Designing a nanobody against a transposase zinc-binding domain-containing protein

The target was the transposase zinc-binding domain-containing protein of Actinobacteria bacterium 13_2_20CM_2_71_6.

Target sequence: MTGGFSGDTAAVNPIAEIFDFAGQVTGQPPTRVEIQLAVRAVCVHAAESWQHGMFCANCHVRFPCRLHRWGCRVLAAAGWSEETVAAVCADFRRTGCPPWELPPTESGTA

Starting nanobody, numbered sequentially along the chain: QVQLVESGGGLVQPGRSLRLSCAASGYTVSSYFNAWYRQAPGKQRELVASIFRSGNTTYADSVKGRFTISRDNGKNTVYLQMNSLKPEDTAVYYCNVGLFGYWGQGTQVTVSS

Structure prediction before any mutation:
């Protein structure tokens, strides 16, 4: 129950904890598919402000939802900062362009 | 077929500059997220700089103010201008597109006196 240090006091930023932990990550790097899914997860399950708190835009539970947190963990393991994740989400919100799109995978094109 | 070819690395003295180039083929650089990563021996690959479809950029704190990512859509090339180089910048630098999707083979940058 050391949850007090996890910042219920502001619902401040459980996301920051994920990125603070990233320097201790071990194991294999995320796959390309995992990174794509992670970016989609963080962008679709973004925070929305309501007068009674922050909620997930997709799930409507309190932010951050499980998928947002999972996406942040994957991106942190891929070497992304919290700032970069926020910037990608903000760019998606502003432009409507899905950042999880990749160049076509193909064979035979020089 | 997406290909990324990095160039411009080398051995330089601290305080000098290098410009890395990433020549892309098989896609249009302005249509996707592009980034530079680096990996020093014994360390995990880290994101150094990124440029979004919108043209906005982000930088790791360790390089902010010294490095600039840019692109030339006419040449389909992404650049990393590295000024005020430090020994800590020594690494293999990789160009990347598509959020960890495609990588080049890397170019070595060594900063040593």
């Amino acid at each position: 129950m050391t949850g007090g240090f996890s910042g219920d006091t502001a619902a401040v930023n459980p996301i920051a904890e994920i990125f603070d932990f990233a320097g201790q990550v071990t194991g294999q790097p995320p796959t390309r598919v995992e990174i794509q899914l992670a970016v989609r997860a963080v962008c679709v399950h973004a925070a929305e402000s309501w007068q009674h708190g922050m909620f997930c835009a997709n799930c409507h539970v309190r932010f951050p939802c499980r998928l947002h947190r999972w996406g942040c963990r994957v991106l942190a393991a891929a070497g992304w900062s919290e700032e970069t994740v926020a910037a990608v989400c903000a760019d998606f919100r502003r432009t409507g362009c899905p950042p999880w799109e990749l160049p076509p995978t193909e064979s035979g094109t020089a | 077929q997406v290909q990324l070819v990095e160039s411009g690395g080398g051995l330089v003295q601290p305080g000098r500059s290098l410009r890395l180039s990433c020549a892309a083929s098989g896609y249009t650089v302005s249509s996707y997220f592009n980034a530079w990563y680096r990996q020093a021996p014994g360390k995990q690959r880290e994101l150094v700089a990124s440029i979004f479809r919108s043209g906005n950029t982000t930088y790791a704190d360790s390089v902010k103010g010294r490095f600039t990512i840019s692109r030339d859509n006419g040449k389909n090339t992404v650049y990393l201008q590295m000024n005020s180089l430090k020994p800590e910048d020594t690494a293999v630098y990789y160009c990347n597109v598509g959020l960890f999707g495609y990588w080049g083979q890397g170019t070595q940058v060594t900063v040593s006196s």

All structures and outcomes here are computed predictions rather than measurements, and real binding may differ.

1. F52Y/T58S gave a large predicted loss against the starting design, which served as the reference. The nanobody's Phe52, in CDR2, had rested against Ala87, Val88 and Asp91 on a target helix, while its Thr58, in the same loop, only grazed the target's Thr84 and Ala87. The variant could not be placed reliably, so there were no new contacts to compare. A hydroxyl added to the ring may have been hard to accommodate against that partly nonpolar patch, but the simultaneous removal of the threonine methyl left the cause open.

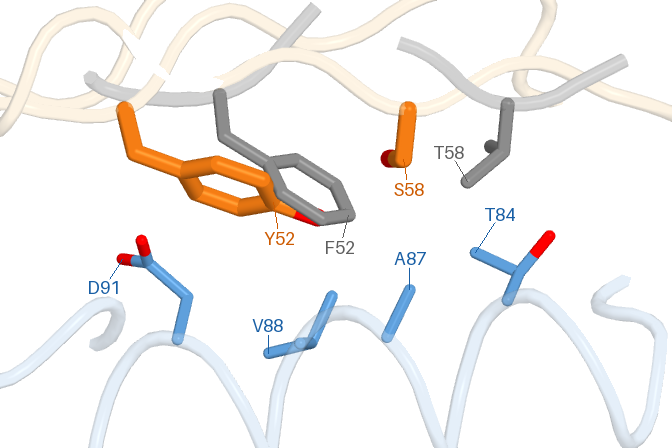
F52Y/T58S near the target's Thr84, Ala87, Val88 and Asp91, with old side chains in gray, new ones in orange and target residues in blue. Throughout, dashed lines are the polar contacts of just the one model drawn; a bond that most other predictions lack is treated as absent in the text.

2. Y27M/T58K produced a predicted loss, and the starting design remained the reference. In CDR1, the nanobody's Tyr27 had lain against the target's Pro103, a common pairing of a flat aromatic face with a proline ring. Methionine replaced that face with a flexible chain, while lysine put a long, charged group at the lightly engaged position 58. Again the docking was too uncertain to read, and either mutation could have been responsible.

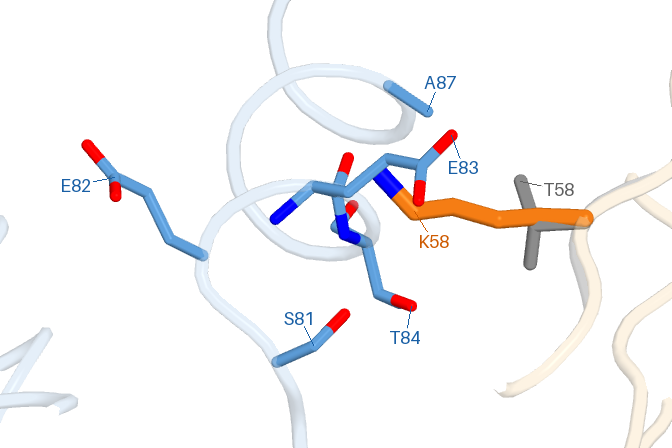
T58K laid onto the earlier design's pose, beside the target's Ser81, Glu82, Glu83, Thr84 and Ala87.

3. F100Y brought a predicted gain. The nanobody's Phe100, in CDR3, had packed against the target's Ile35. Tyrosine kept that contact, added packing against the target's Arg32 and formed a hydrogen bond to its Trp80. The site seemed to suit a ring with a polar tip, which could cover nonpolar surface while also engaging a hydrogen-bonding partner. This design became the reference, and Tyr100 was carried forward.

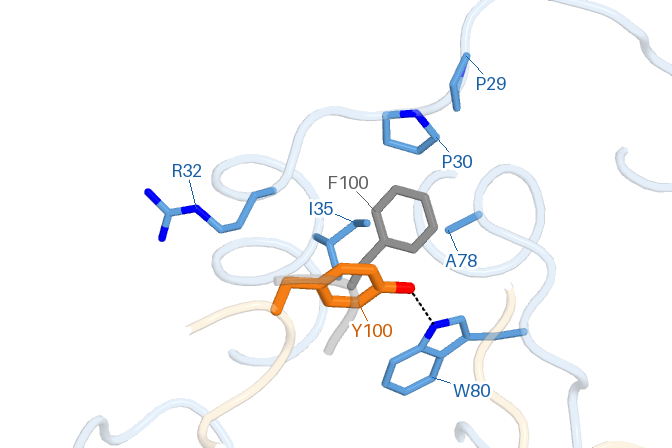
F100Y among the target's Pro29, Pro30, Arg32, Ile35, Ala78 and Trp80.

4. With G98N, the result was a predicted loss. Gly98 in the nanobody's CDR3 had made only glancing contact with the target's Gln36 and the loop from Pro99 to Leu102. Asparagine packed on the target's Pro99 and hydrogen-bonded to the backbone of Pro99 and Glu101, but the pose shifted. The nanobody's Tyr32 left the target's Glu101 and Leu102 and picked up Pro104. Making room for a side chain where there had been none may have cost more than the new bonds returned, so glycine stayed.

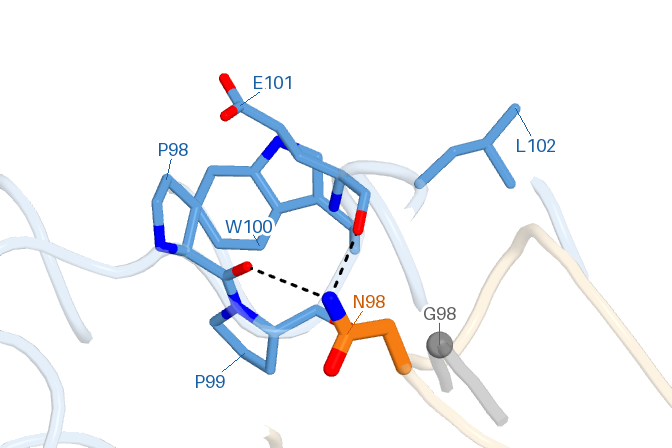
G98N beside the target loop formed by Pro98, Pro99, Trp100, Glu101 and Leu102.

5. S54T/G98N also came out as a predicted loss. Ser54 in the nanobody's CDR2 had hydrogen-bonded to the target's Asp91, and threonine kept that bond while adding one through its backbone. Asn98 again packed on the target's Pro99 and bonded to the backbone of Glu101. As in design 4, the nanobody's Tyr32 traded the target's Glu101 and Leu102 for Pro104, and this time the nanobody's Val2 also came off the target's Pro103. The recurring rearrangement suggested that Asn98 disturbed the fit along this loop, although the threonine could have shared in the loss. Neither mutation was kept.

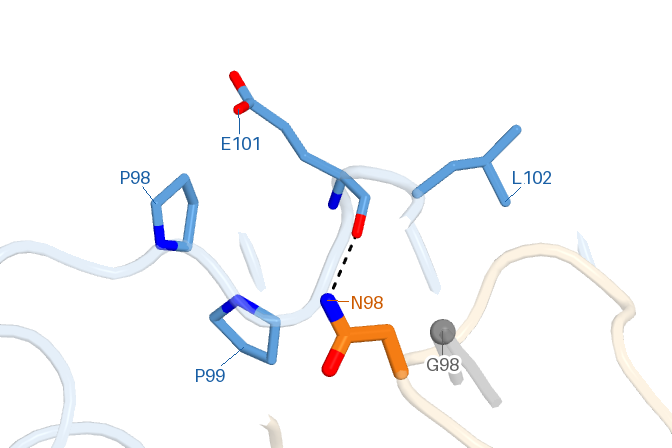
G98N with the target's Pro98, Pro99, Glu101 and Leu102.

6. S54Y led to a predicted loss against the reference. The nanobody gave up the serine's hydrogen bond to the target's Asp91, and the tyrosine packed on the target's Thr95 and Cys97 instead. The pose moved, creating some new contacts along the target helix but pulling the nanobody's Val2 and Tyr27 off the target's Pro103. The ring was probably too bulky to fit here without disturbing the rest of the interface.

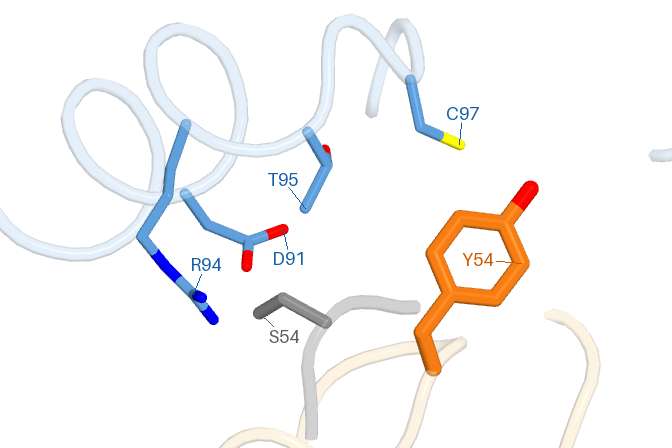
S54Y next to the target's Asp91, Arg94, Thr95 and Cys97.

7. On its own, S54T gave a predicted loss. Threonine has a hydroxyl just as serine does, yet here the nanobody's Thr54 merely brushed the target's Asp91 and Thr95, and the hydrogen bond was gone. A new contact between the nanobody's Gln1 and the target's Glu106 did not compensate. Since Thr54 had bonded to Asp91 in design 5, the residue was capable of the interaction, and its placement apparently depended on the rest of the nanobody. The reference kept its serine.

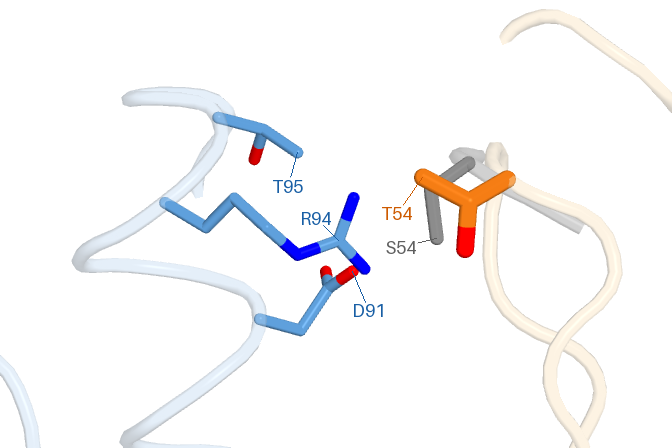
S54T with the target's Asp91, Arg94 and Thr95.

8. A large predicted loss followed L99K/Y100R. In the reference, the nanobody's Leu99 sat against the target's Val39, Trp80, Pro99 and Trp100, with a backbone hydrogen bond to Gln36, and the nanobody's Tyr100 engaged the target's Arg32, Ile35 and Trp80. No dependable pose emerged for the variant. Putting positive charges on this largely hydrophobic surface, close to a target arginine, was a plausible cause, though the share of each mutation could not be separated.

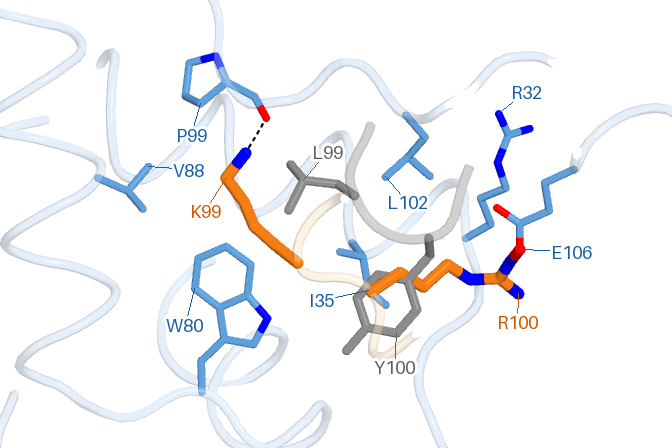
L99K/Y100R among the target's Arg32, Ile35, Trp80, Val88, Pro99, Leu102 and Glu106.

9. T58R resulted in a large predicted loss. The nanobody's Thr58 had only skimmed the target's Thr84 and Ala87, and the arginine variant had no well-defined placement, so the contacts offered little explanation. The target's nearby Glu82 and Glu83 might have seemed natural partners for a positive charge, but neither arginine here nor lysine in design 2 had appeared in a better design. There may have been too little room for a long side chain against the helix.

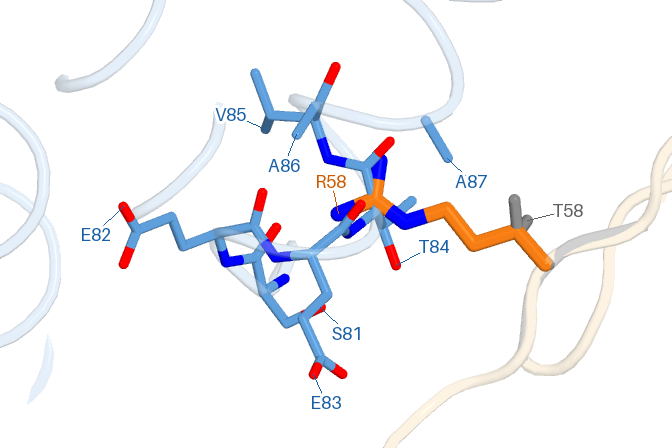
T58R laid onto the earlier design's pose, alongside the target helix from Ser81 to Ala87.

10. Y100P caused a large predicted loss. Proline at this CDR3 position packed against the target's Arg32 and Gln36, but lacked the tyrosine's contact with Ile35 and its hydrogen bond to Trp80. The nanobody's Gly101 gained a backbone hydrogen bond to the target's Arg32, while the nanobody's Leu99 lost its packing on the target's Trp100. Proline probably both covered too little of the site and constrained the loop enough to displace its neighbor.

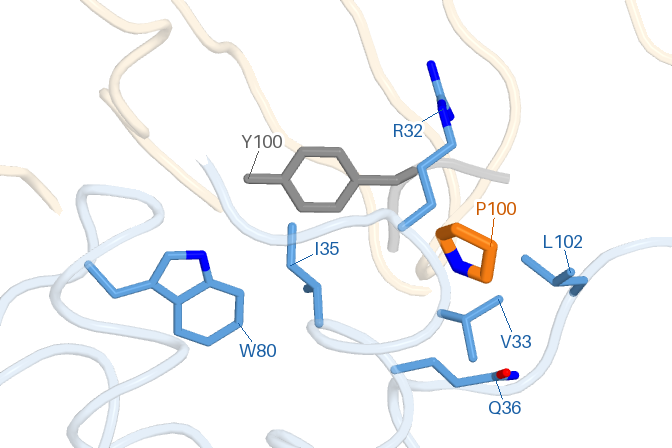
Y100P surrounded by the target's Arg32, Val33, Ile35, Gln36, Trp80 and Leu102.

11. For S54I/Y100V, the outcome was a predicted loss. The nanobody's Ile54 packed on the target's Arg94 and bonded to Asp91 through its backbone, but had no hydroxyl to offer. Its Val100 touched the target's Arg32, Ile35 and Gln36 and made a backbone hydrogen bond to Arg32, without the bond to Trp80. The pose shifted, giving the nanobody's Arg53 a salt bridge to the target's Asp91 while its Val2 left the target's Pro103. The new contacts apparently did not make up for those surrendered, and neither mutation could be singled out.

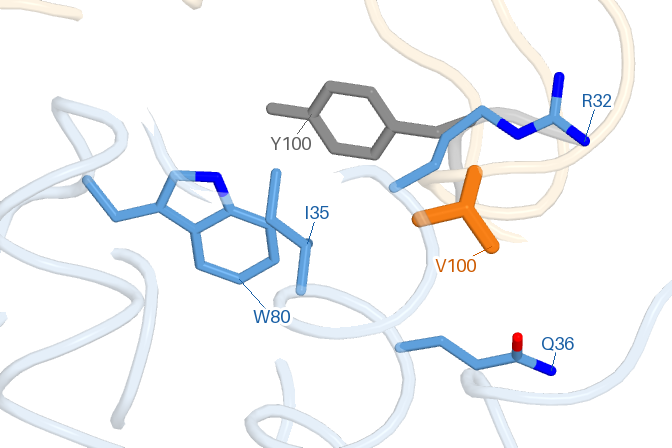
Y100V with the target's Arg32, Ile35, Gln36 and Trp80.

12. F52R gave a large predicted loss, leaving design 3 as the reference. The nanobody's Phe52 had packed on the target's Val88 and Asp91. Arginine could in principle have paired with the aspartate, but no convincing complex was obtained. Together with design 1, this suggested that the patch preferred a plain nonpolar ring to a more polar side chain, even one of complementary charge.

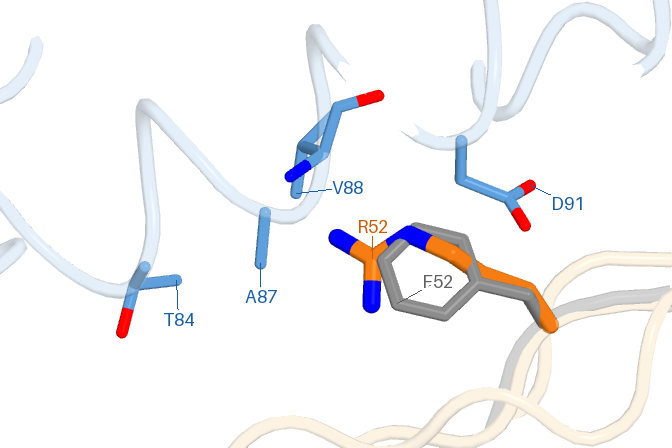
F52R laid onto the earlier design's pose, facing the target's Thr84, Ala87, Val88 and Asp91.

13. R53I/S54T delivered a predicted gain and became the reference. In CDR2, the nanobody's Arg53 had packed only on the target's Cys97. Isoleucine packed on both Thr95 and Cys97 and made a backbone hydrogen bond to Asp91. Beside it, the nanobody's Thr54 bonded to the target's Asp91 through side chain and backbone, and packed against Asp91 and Arg94. The nanobody's Thr58 also engaged the target's Glu83 and Thr84, although its Tyr32 lost the target's Glu101 and Leu102. Design 7 differed only in retaining Arg53, so isoleucine made the difference when threonine was present. Its compact, branched side chain may have seated the loop so that Thr54 could engage. Whether it would have helped beside serine was not tested, and both mutations went forward.

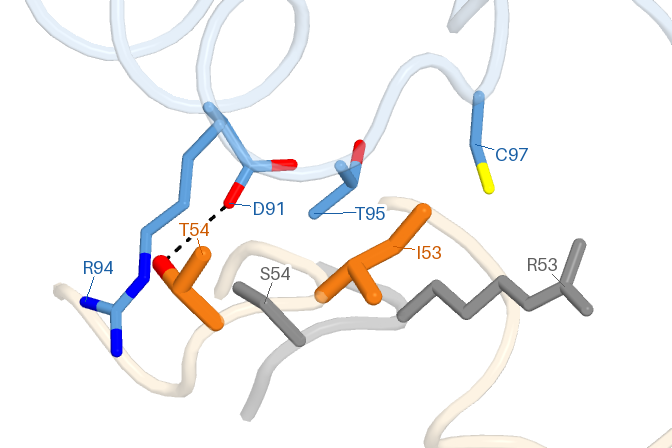
R53I/S54T against the target's Asp91, Arg94, Thr95 and Cys97.

14. I53A/T54S incurred a large predicted loss. The nanobody's Ala53 made no persistent contact with the target, and its Ser54 kept only the side-chain hydrogen bond to the target's Asp91. The backbone bonds and the packing of these residues on the target's Arg94, Thr95 and Cys97 disappeared. The nanobody's Tyr32 recovered the target's Glu101 and Leu102, but that was not enough. This implied that removing the arginine had not been the whole benefit in design 13, and that the branched side chains themselves helped hold the loop.

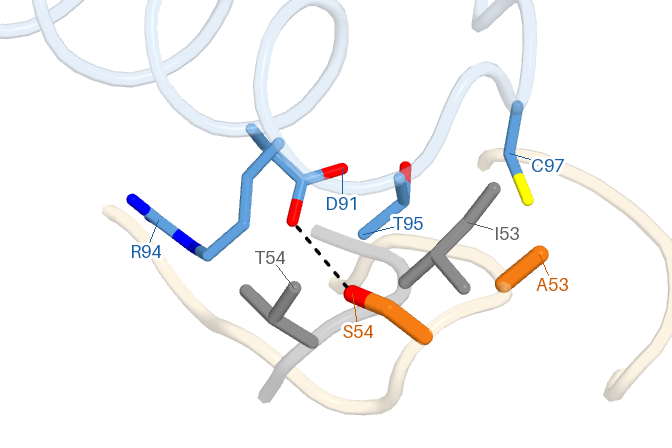
I53A/T54S with the target's Asp91, Arg94, Thr95 and Cys97.

15. N56Y left the prediction essentially unchanged. Asn56 in the nanobody's CDR2 had been in marginal contact with the target's Ala87, whereas tyrosine packed against it and hydrogen-bonded to the target's Glu83. The contacts did not explain the lack of benefit, though an exposed hydrogen bond often gains little over the bonds to water that it replaces. The reference retained asparagine.

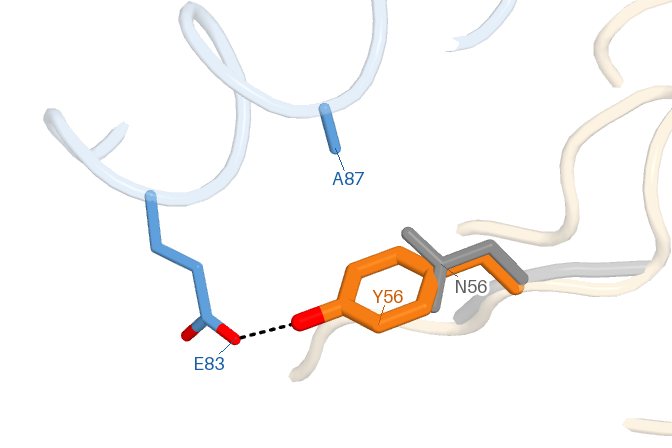
N56Y beside the target's Glu83 and Ala87.

16. F33I yielded a predicted gain and was kept. In CDR1, the nanobody's Phe33 had packed on the target's Trp80 and Val88, and isoleucine retained only Val88. Elsewhere, the nanobody's Tyr32 regained the target's Leu102, and its Tyr100 added packing on the target's Gln36 and a hydrogen bond to the backbone of Trp100. In exchange, the nanobody's Leu47 left the target's Trp80 and its Thr58 left the target's Thr84. The smaller side chain seemed to act indirectly, perhaps by letting CDR1 and CDR3 settle closer to the target.

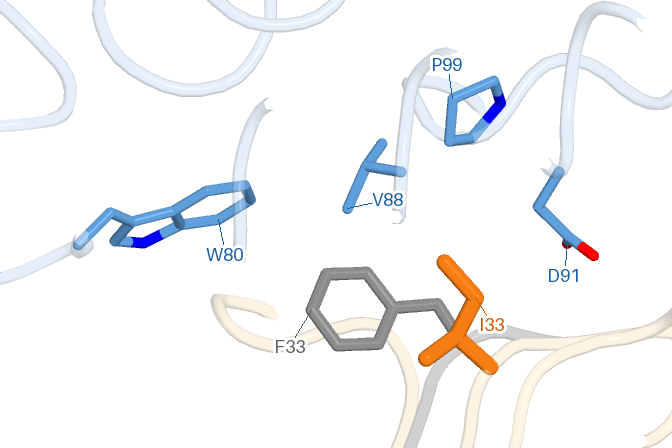
F33I among the target's Trp80, Val88, Asp91 and Pro99.

Design 16 was the best overall. Carrying F33I/R53I/S54T/F100Y, it showed a large predicted gain over the starting nanobody and had a confidently modelled interface.

Final sequence: QVQLVESGGGLVQPGRSLRLSCAASGYTVSSYINAWYRQAPGKQRELVASIFITGNTTYADSVKGRFTISRDNGKNTVYLQMNSLKPEDTAVYYCNVGLYGYWGQGTQVTVSS

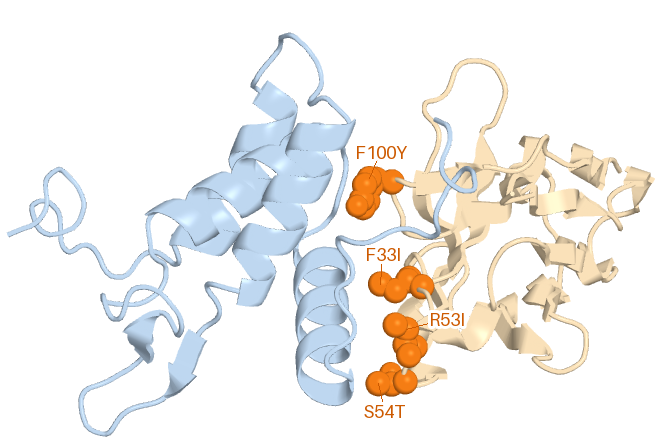
The whole final complex, with the target in pale blue, the nanobody in pale orange and the side chains that differ from the start as orange spheres.

The predictions favored a binder that gripped the target helix around Val88 and Asp91 while staying close to the loop around Pro103. On the helix side, they favored nonpolar side chains against the target's Val88: the nanobody's Phe52, and isoleucine over the larger phenylalanine at its position 33. They also favored the branched pair Ile53 and Thr54, which hydrogen-bonded to the target's Asp91 and covered Arg94, Thr95 and Cys97. Threonine was favored only with that isoleucine beside it.

In CDR3, the preferred residues were a glycine at 98, a hydrophobic leucine at 99 against the target's Trp80, and tyrosine at 100. That tyrosine ended up against the target's Arg32, Ile35, Gln36 and Leu102, with a hydrogen bond to the backbone of Trp100. The nanobody's Val2, Tyr27, Tyr32, Val97 and Tyr102 surrounded the target's Pro103 with aromatic and aliphatic surface, although most of them were never varied.

The predictions disfavored arginine at nanobody positions 52 and 58, paired positive charges at 99 and 100, a bulky ring at 54, asparagine at 98, proline at 100, and shortening 53 and 54 together. New hydrogen bonds and salt bridges did not by themselves signal a predicted gain, and they counted for little when the nanobody had to shift its pose to make them.